Scientist: An arginine at the end of a helix is hydrogen-bonded by several residues of one nanobody loop. It belongs to our target, an excisionase-family DNA binding domain protein from Acidobacteriaceae.

The target sequence is: MSPLGETPAKFLTAEEAAVHLGCLNSRTVSRWAREGYLPAYALGEGKRRLWRFLLTDLDAWMRARRTVTA

The starting nanobody is: QVQLQESGGGLVQAGGSLRLSCAASGRTFLINSMGWFRQAPGKEREFVATVAWFDGRTVYADFVKGRFTLSRDNAKNMVYLQMNSLKPEDTAVYYCGASRNWRLKRGEEEYNYWGQGTQVTVSS

Predicted complex (target, then binder):
Amino acid sequence: MSPLGETPAKFLTAEEAAVHLGCLNSRTVSRWAREGYLPAYALGEGKRRLWRFLLTDLDAWMRARRTVTA
Amino acid sequence: QVQLQESGGGLVQAGGSLRLSCAASGRTFLINSMGWFRQAPGKEREFVATVAWFDGRTVYADFVKGRFTLSRDNAKNMVYLQMNSLKPEDTAVYYCGASRNWRLKRGEEEYNYWGQGTQVTVSS
């Protein structure tokens, strides 16, 4: 048990992130990561980047899409 | 289409404070960062500060760190620039910019949407 009740950071693959975001496909998630639309961490360089997604970033990103319109 | 509208500019004496606001409307789901640039007459538009939409992380230009604070209110699609300890050299038109990229960028070419600008004049 962590002293503060915090869990370790959880990083998702593009496939796991797609499921988490509501059944998107992993190619869309990877494209959004490459374009900078979706927060992500790149592993390696070049065209064949492996993307990882911090679970808490994805949740915050989704919450930021919700707006209260007047 | 994303529309940005600045407000809160005006005339203030050196050492004074102003708070600028920028309201985003339209397809706001496209926004992942918002920031401020400024342009004095005869000069190029220069970076002031920017904030990431999802977590509130900020980056400031070297000349404004410590005097300006940028914050955002996601529920209202607003960003605010609190400007303290204003100097005559801060006189400029301040523009709000928004980017689809969550990575905080300093170059104006990285911003997809712009407001009309609000004048800030700091008298000595």

Colleague: That is target Arg65, numbering each chain sequentially rather than by an antibody scheme. Every structure and binding verdict here comes from computation, not experiment. Each round makes substitutions in the baseline, the best nanobody so far.

Scientist: Does the Asn32→Asp variant, in CDR1, still hold the target as well as before?

Colleague: No, it is predicted to hold far less well. Asn32 rests against target Tyr37 and hydrogen-bonds to its backbone, and to target Trp61 and Arg65. With aspartate, no reliable binding arrangement emerges, perhaps because its side chain cannot donate a hydrogen bond.

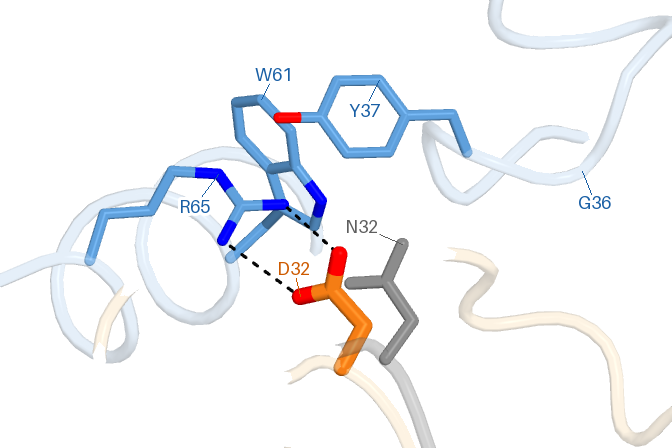
Asn32→Asp near target Tyr37, Trp61 and Arg65, with the old side chain gray, the new one orange and target residues blue. Only one of the repeated predictions is pictured each time, with dashes for its possible hydrogen bonds; the text follows the consensus of the predictions, so the two can differ.

Scientist: Does Ile31→Leu reduce the hold?

Colleague: No, the predicted hold is about the same. Both residues bond to target Arg65 through their backbone, which may explain the tolerance. The baseline keeps isoleucine.

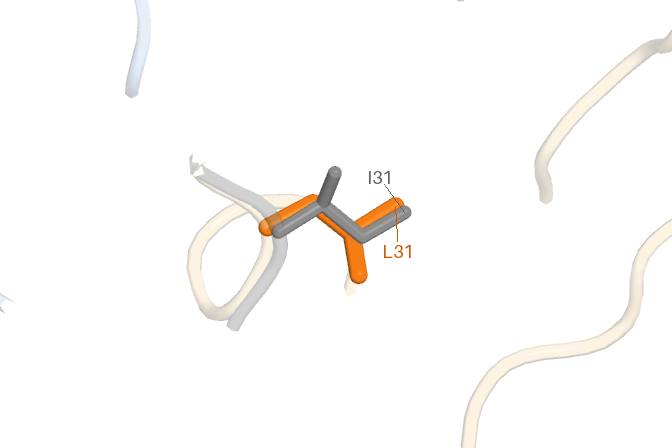
A close-up of Ile31→Leu.

Scientist: Would you estimate that Thr28→Ser/Phe29→Gln/Arg100→Leu/Trp102→Tyr strengthens, weakens or preserves binding?

Colleague: Weakens, by this prediction. In CDR1, position 28 loses a faint touch on target Thr67, while 29 gains packing on target Arg65 but loses its backbone bond to target Tyr37. In CDR3, position 100 stays marginal, and Tyr102 adds packing on target Leu38 and a bond to the backbone of target Ala40. No single substitution can take the blame.

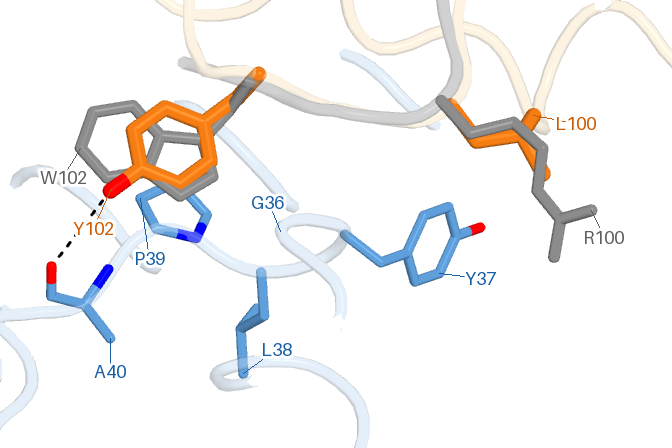
Trp102→Tyr and Arg100→Leu beside target Gly36 through Ala40.

Scientist: Suppose someone swaps in Arg100→Ala/Trp102→Gly/Lys105→Ala/Gly107→Arg. Is that an upgrade?

Colleague: No, a large predicted downgrade, with no dependable pose. Trp102 lies against target Gly36 and Pro39 and pairs backbones with that glycine, while the other positions make little or no contact. Losing the ring is a plausible cause, though not isolated.

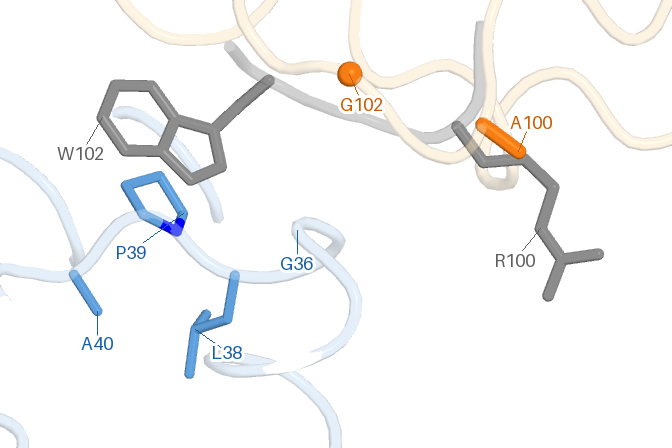
Trp102→Gly and Arg100→Ala, overlaid on the earlier pose near target Gly36 and Pro39.

Scientist: Does Phe29→Tyr hold on as well as the baseline?

Colleague: Yes, and even better in the prediction, so it becomes the baseline. Tyr29 keeps the backbone bonds to target Tyr37 and Arg65 and now also lies against that arginine. Aromatic rings pair well with arginine's flat end, so this added contact may account for the gain.

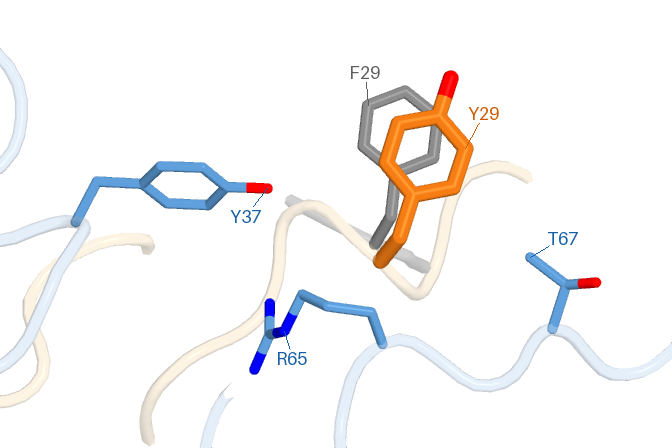
Phe29→Tyr with target Tyr37, Arg65 and Thr67.

Scientist: Does Asp55→Asn, in CDR2, loosen the hold?

Colleague: No, the modelled hold is essentially unaffected. Neither residue makes lasting contact with the target, and the baseline stands.

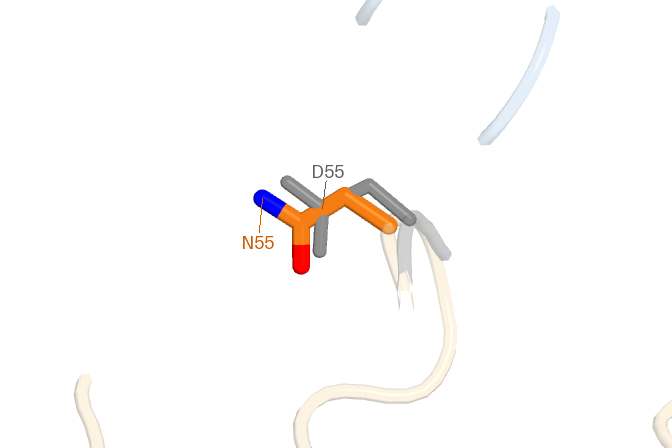
A close-up of Asp55→Asn.

Scientist: What is your estimate for Tyr29→Pro: stronger, weaker or unchanged?

Colleague: Weaker, as computed. The backbone bonds survive, but packing shifts from target Arg65 to target Thr67, apparently a poor trade.

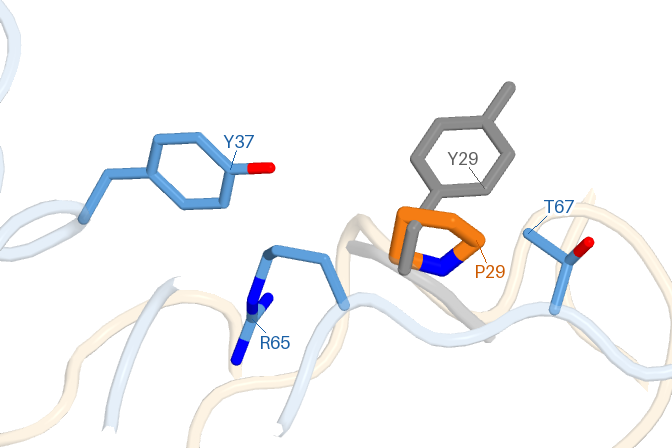
Tyr29→Pro with target Tyr37, Arg65 and Thr67.

Scientist: Would Trp53→Glu, in CDR2, be an upgrade?

Colleague: Yes, a predicted upgrade, and it is carried forward. Tryptophan grazes target Ala64 and Arg65, whereas glutamate grazes only the alanine. Shedding a bulky, little-used ring may help, but no salt bridge appears, and the contacts leave the gain unexplained.

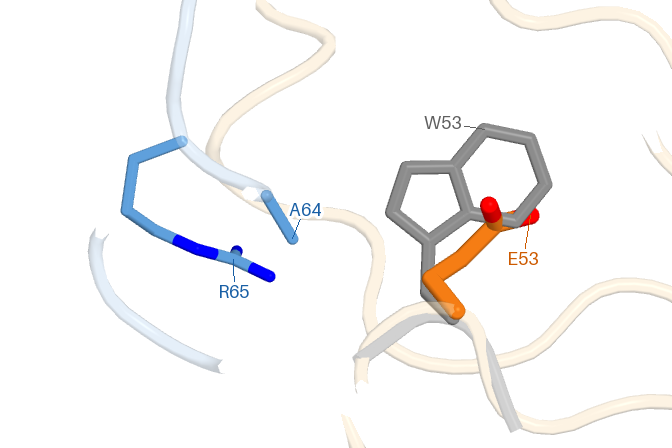
Trp53→Glu near target Ala64 and Arg65.

Scientist: Does the Phe54→Asp variant hold on as well as before?

Colleague: No, far less well by prediction, and it cannot be placed with confidence. Phe54 nestles against target Pro39, Asp57, Ala60 and Trp61. Aspartate would bring a small, charged group to a largely nonpolar patch that already has a negative charge, probably a double mismatch.

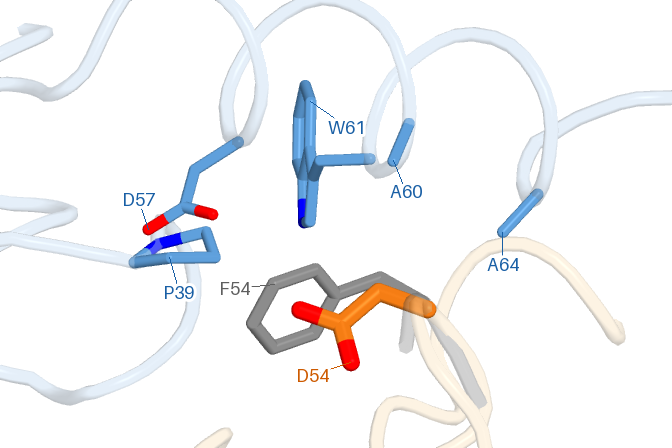
Phe54→Asp, overlaid on the earlier pose near target Pro39, Asp57, Ala60 and Trp61.

Scientist: Does Ser33→Ala/Ala52→Ser/Asp55→Asn/Arg100→Lys reduce the hold?

Colleague: No, the predicted hold becomes firmer, and all four enter the baseline. The contacts do not say why. Positions 33, 52 and 55 have no persistent partner, Lys100 skims target Gly36 and Tyr37 just as arginine does, and nanobody Asn32 even loses its packing on that tyrosine.

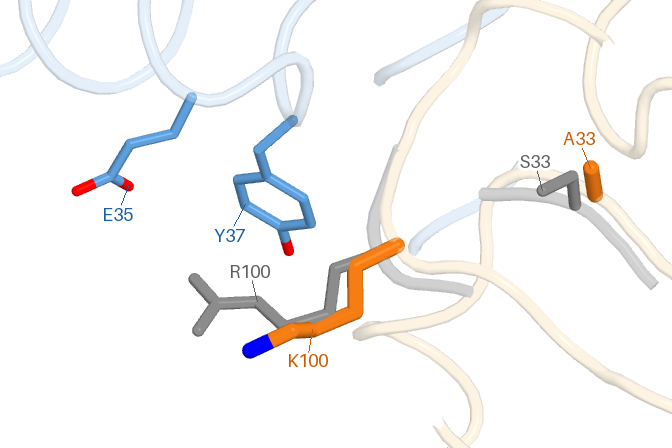
Arg100→Lys and Ser33→Ala with target Glu35 and Tyr37.

Scientist: Does Leu30→Phe, in CDR1, strengthen, weaken or preserve binding?

Colleague: Weakens, by the computed estimate. Leucine only brushes target Tyr37 and Arg65. Phenylalanine settles against that tyrosine, but nanobody Tyr29 loses its backbone bond to it, suggesting that the ring disturbs the loop.

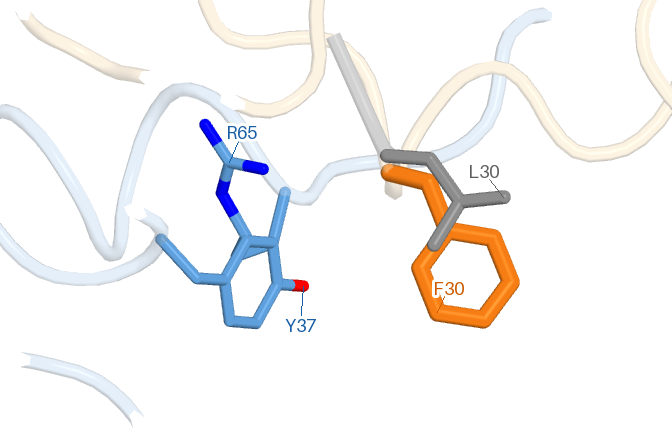
Leu30→Phe beside target Tyr37 and Arg65.

Scientist: Suppose the substitutions are Tyr29→Phe/Glu53→Pro/Lys100→Arg/Lys105→Arg. An upgrade?

Colleague: No, a large modelled downgrade. Position 29 stops packing on target Arg65. Pro53 adds only a glancing contact with that arginine, Arg100 adds one with target Glu35, and 105 stays disengaged. Undoing the helpful tyrosine probably contributes, but the effects cannot be separated.

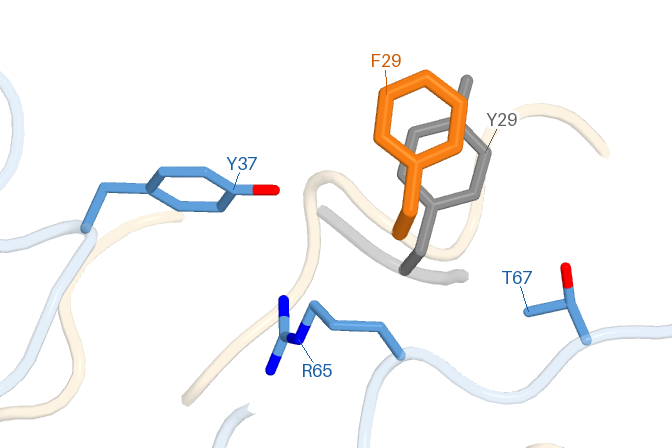
Tyr29→Phe with target Tyr37, Arg65 and Thr67.

Scientist: Does Leu30→Tyr keep the baseline's hold?

Colleague: No, it is expected to hold less well. Like leucine, tyrosine merely brushes target Tyr37 and Arg65, so the contacts offer no explanation.

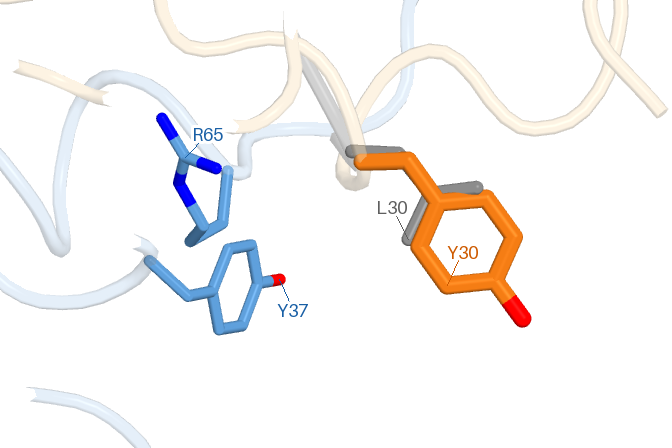
Leu30→Tyr beside target Tyr37 and Arg65.

Scientist: Does Ile31→Tyr/Asn32→Leu/Asn101→Lys/Trp102→Leu lessen the hold?

Colleague: Yes, the predicted hold is greatly reduced, and no trustworthy complex forms. Leucine cannot reproduce Asn32's side-chain hydrogen bonds, and the CDR3 residues that cover target Gly36 and Pro39 change too. Either loss could matter, as could the bulkier residue at 31.

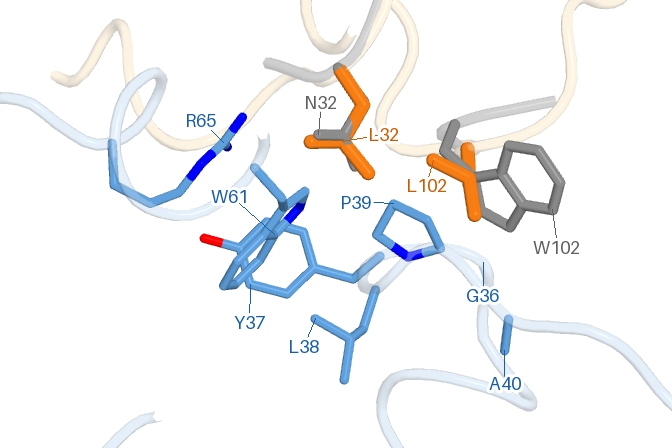
Trp102→Leu and Asn32→Leu, overlaid on the earlier pose near target Gly36, Tyr37, Pro39, Trp61 and Arg65.

Scientist: And your best estimate for Leu30→Pro?

Colleague: It weakens predicted binding. The light contacts with target Tyr37 and Arg65 remain, but nanobody Tyr29 again loses its bond to target Tyr37. That cannot be the whole story at position 30, since Leu30→Tyr keeps the bond and also falls behind.

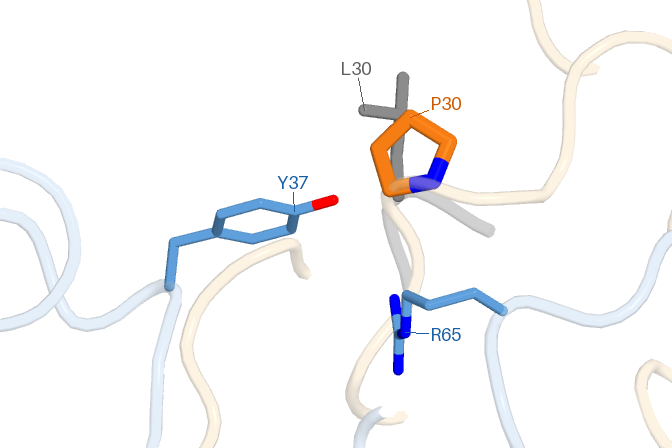
Leu30→Pro beside target Tyr37 and Arg65.

Scientist: Would swapping in Tyr29→Glu be an upgrade?

Colleague: No, more of a wash in the prediction, so tyrosine stays. Glutamate keeps the backbone bonds and the packing on target Arg65, whose charge it complements. Lying against that arginine seems to matter more than having a ring.

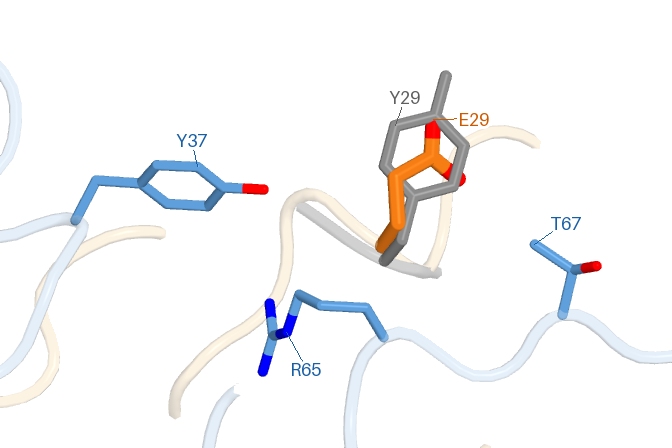
Tyr29→Glu with target Tyr37, Arg65 and Thr67.

Scientist: Does Thr28→Ser/Ile31→Leu/Glu53→Lys/Phe54→Tyr still hold as well?

Colleague: Yes, about as well, as modelled, and the baseline is unchanged. Tyr54 covers the same patch as phenylalanine, and contacts at the other substituted positions are as before, although nanobody Tyr29 loses its bond to target Tyr37. Tolerance of lysine at 53 argues against a need for negative charge there, though effects could cancel in this round.

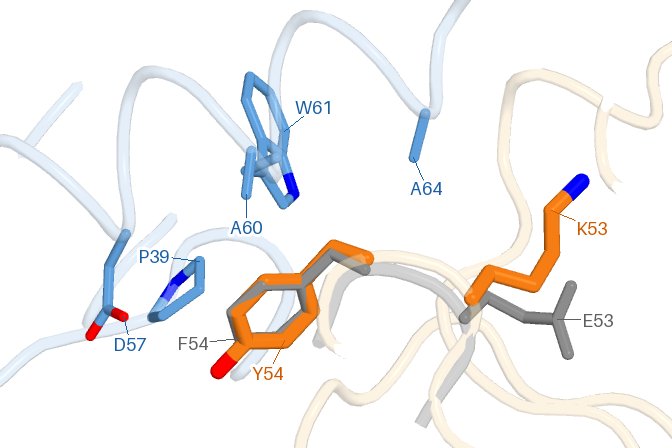
Phe54→Tyr and Glu53→Lys near target Pro39, Asp57, Ala60, Trp61 and Ala64.

Scientist: Which design comes out best overall?

Colleague: The one carrying Phe29→Tyr/Ser33→Ala/Ala52→Ser/Trp53→Glu/Asp55→Asn/Arg100→Lys. It is predicted to bind far better than the start, with a confidently modelled interface that also sets framework Lys76 against target Ala64.

Its sequence is: QVQLQESGGGLVQAGGSLRLSCAASGRTYLINAMGWFRQAPGKEREFVATVSEFNGRTVYADFVKGRFTLSRDNAKNMVYLQMNSLKPEDTAVYYCGASKNWRLKRGEEEYNYWGQGTQVTVSS

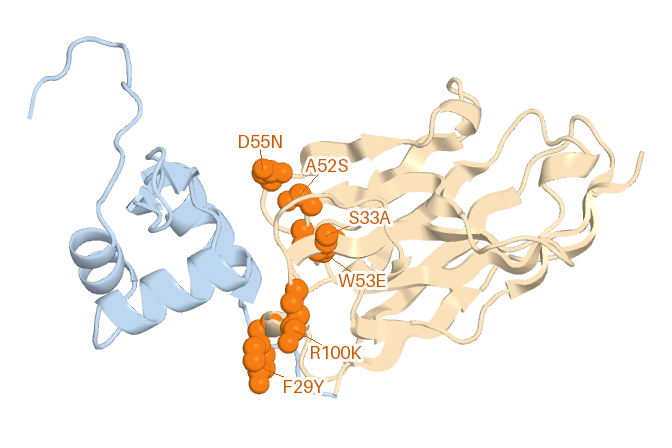
The whole final complex, with the target pale blue, the nanobody pale orange and side chains that differ from the start as orange spheres.

Scientist: So what does this target want from a binder?

Colleague: The predictions favor a CDR1 that grips target Tyr37 and Arg65 through the backbone at 29 and 31, with asparagine at 32 bonding to both and to target Trp61. Position 29 does best with tyrosine or glutamate against the arginine, while 31 accepts isoleucine or leucine. They also favor an aromatic ring at 54 on the patch around target Pro39 and Trp61, and glutamate over tryptophan at 53. Asn101 and Trp102 seem worth keeping against the target's Gly36 loop, though that rests on combined substitutions.

They disfavor aspartate at 32 or 54, proline at 29, and phenylalanine, tyrosine or proline in place of Leu30, however lightly that leucine touches the target.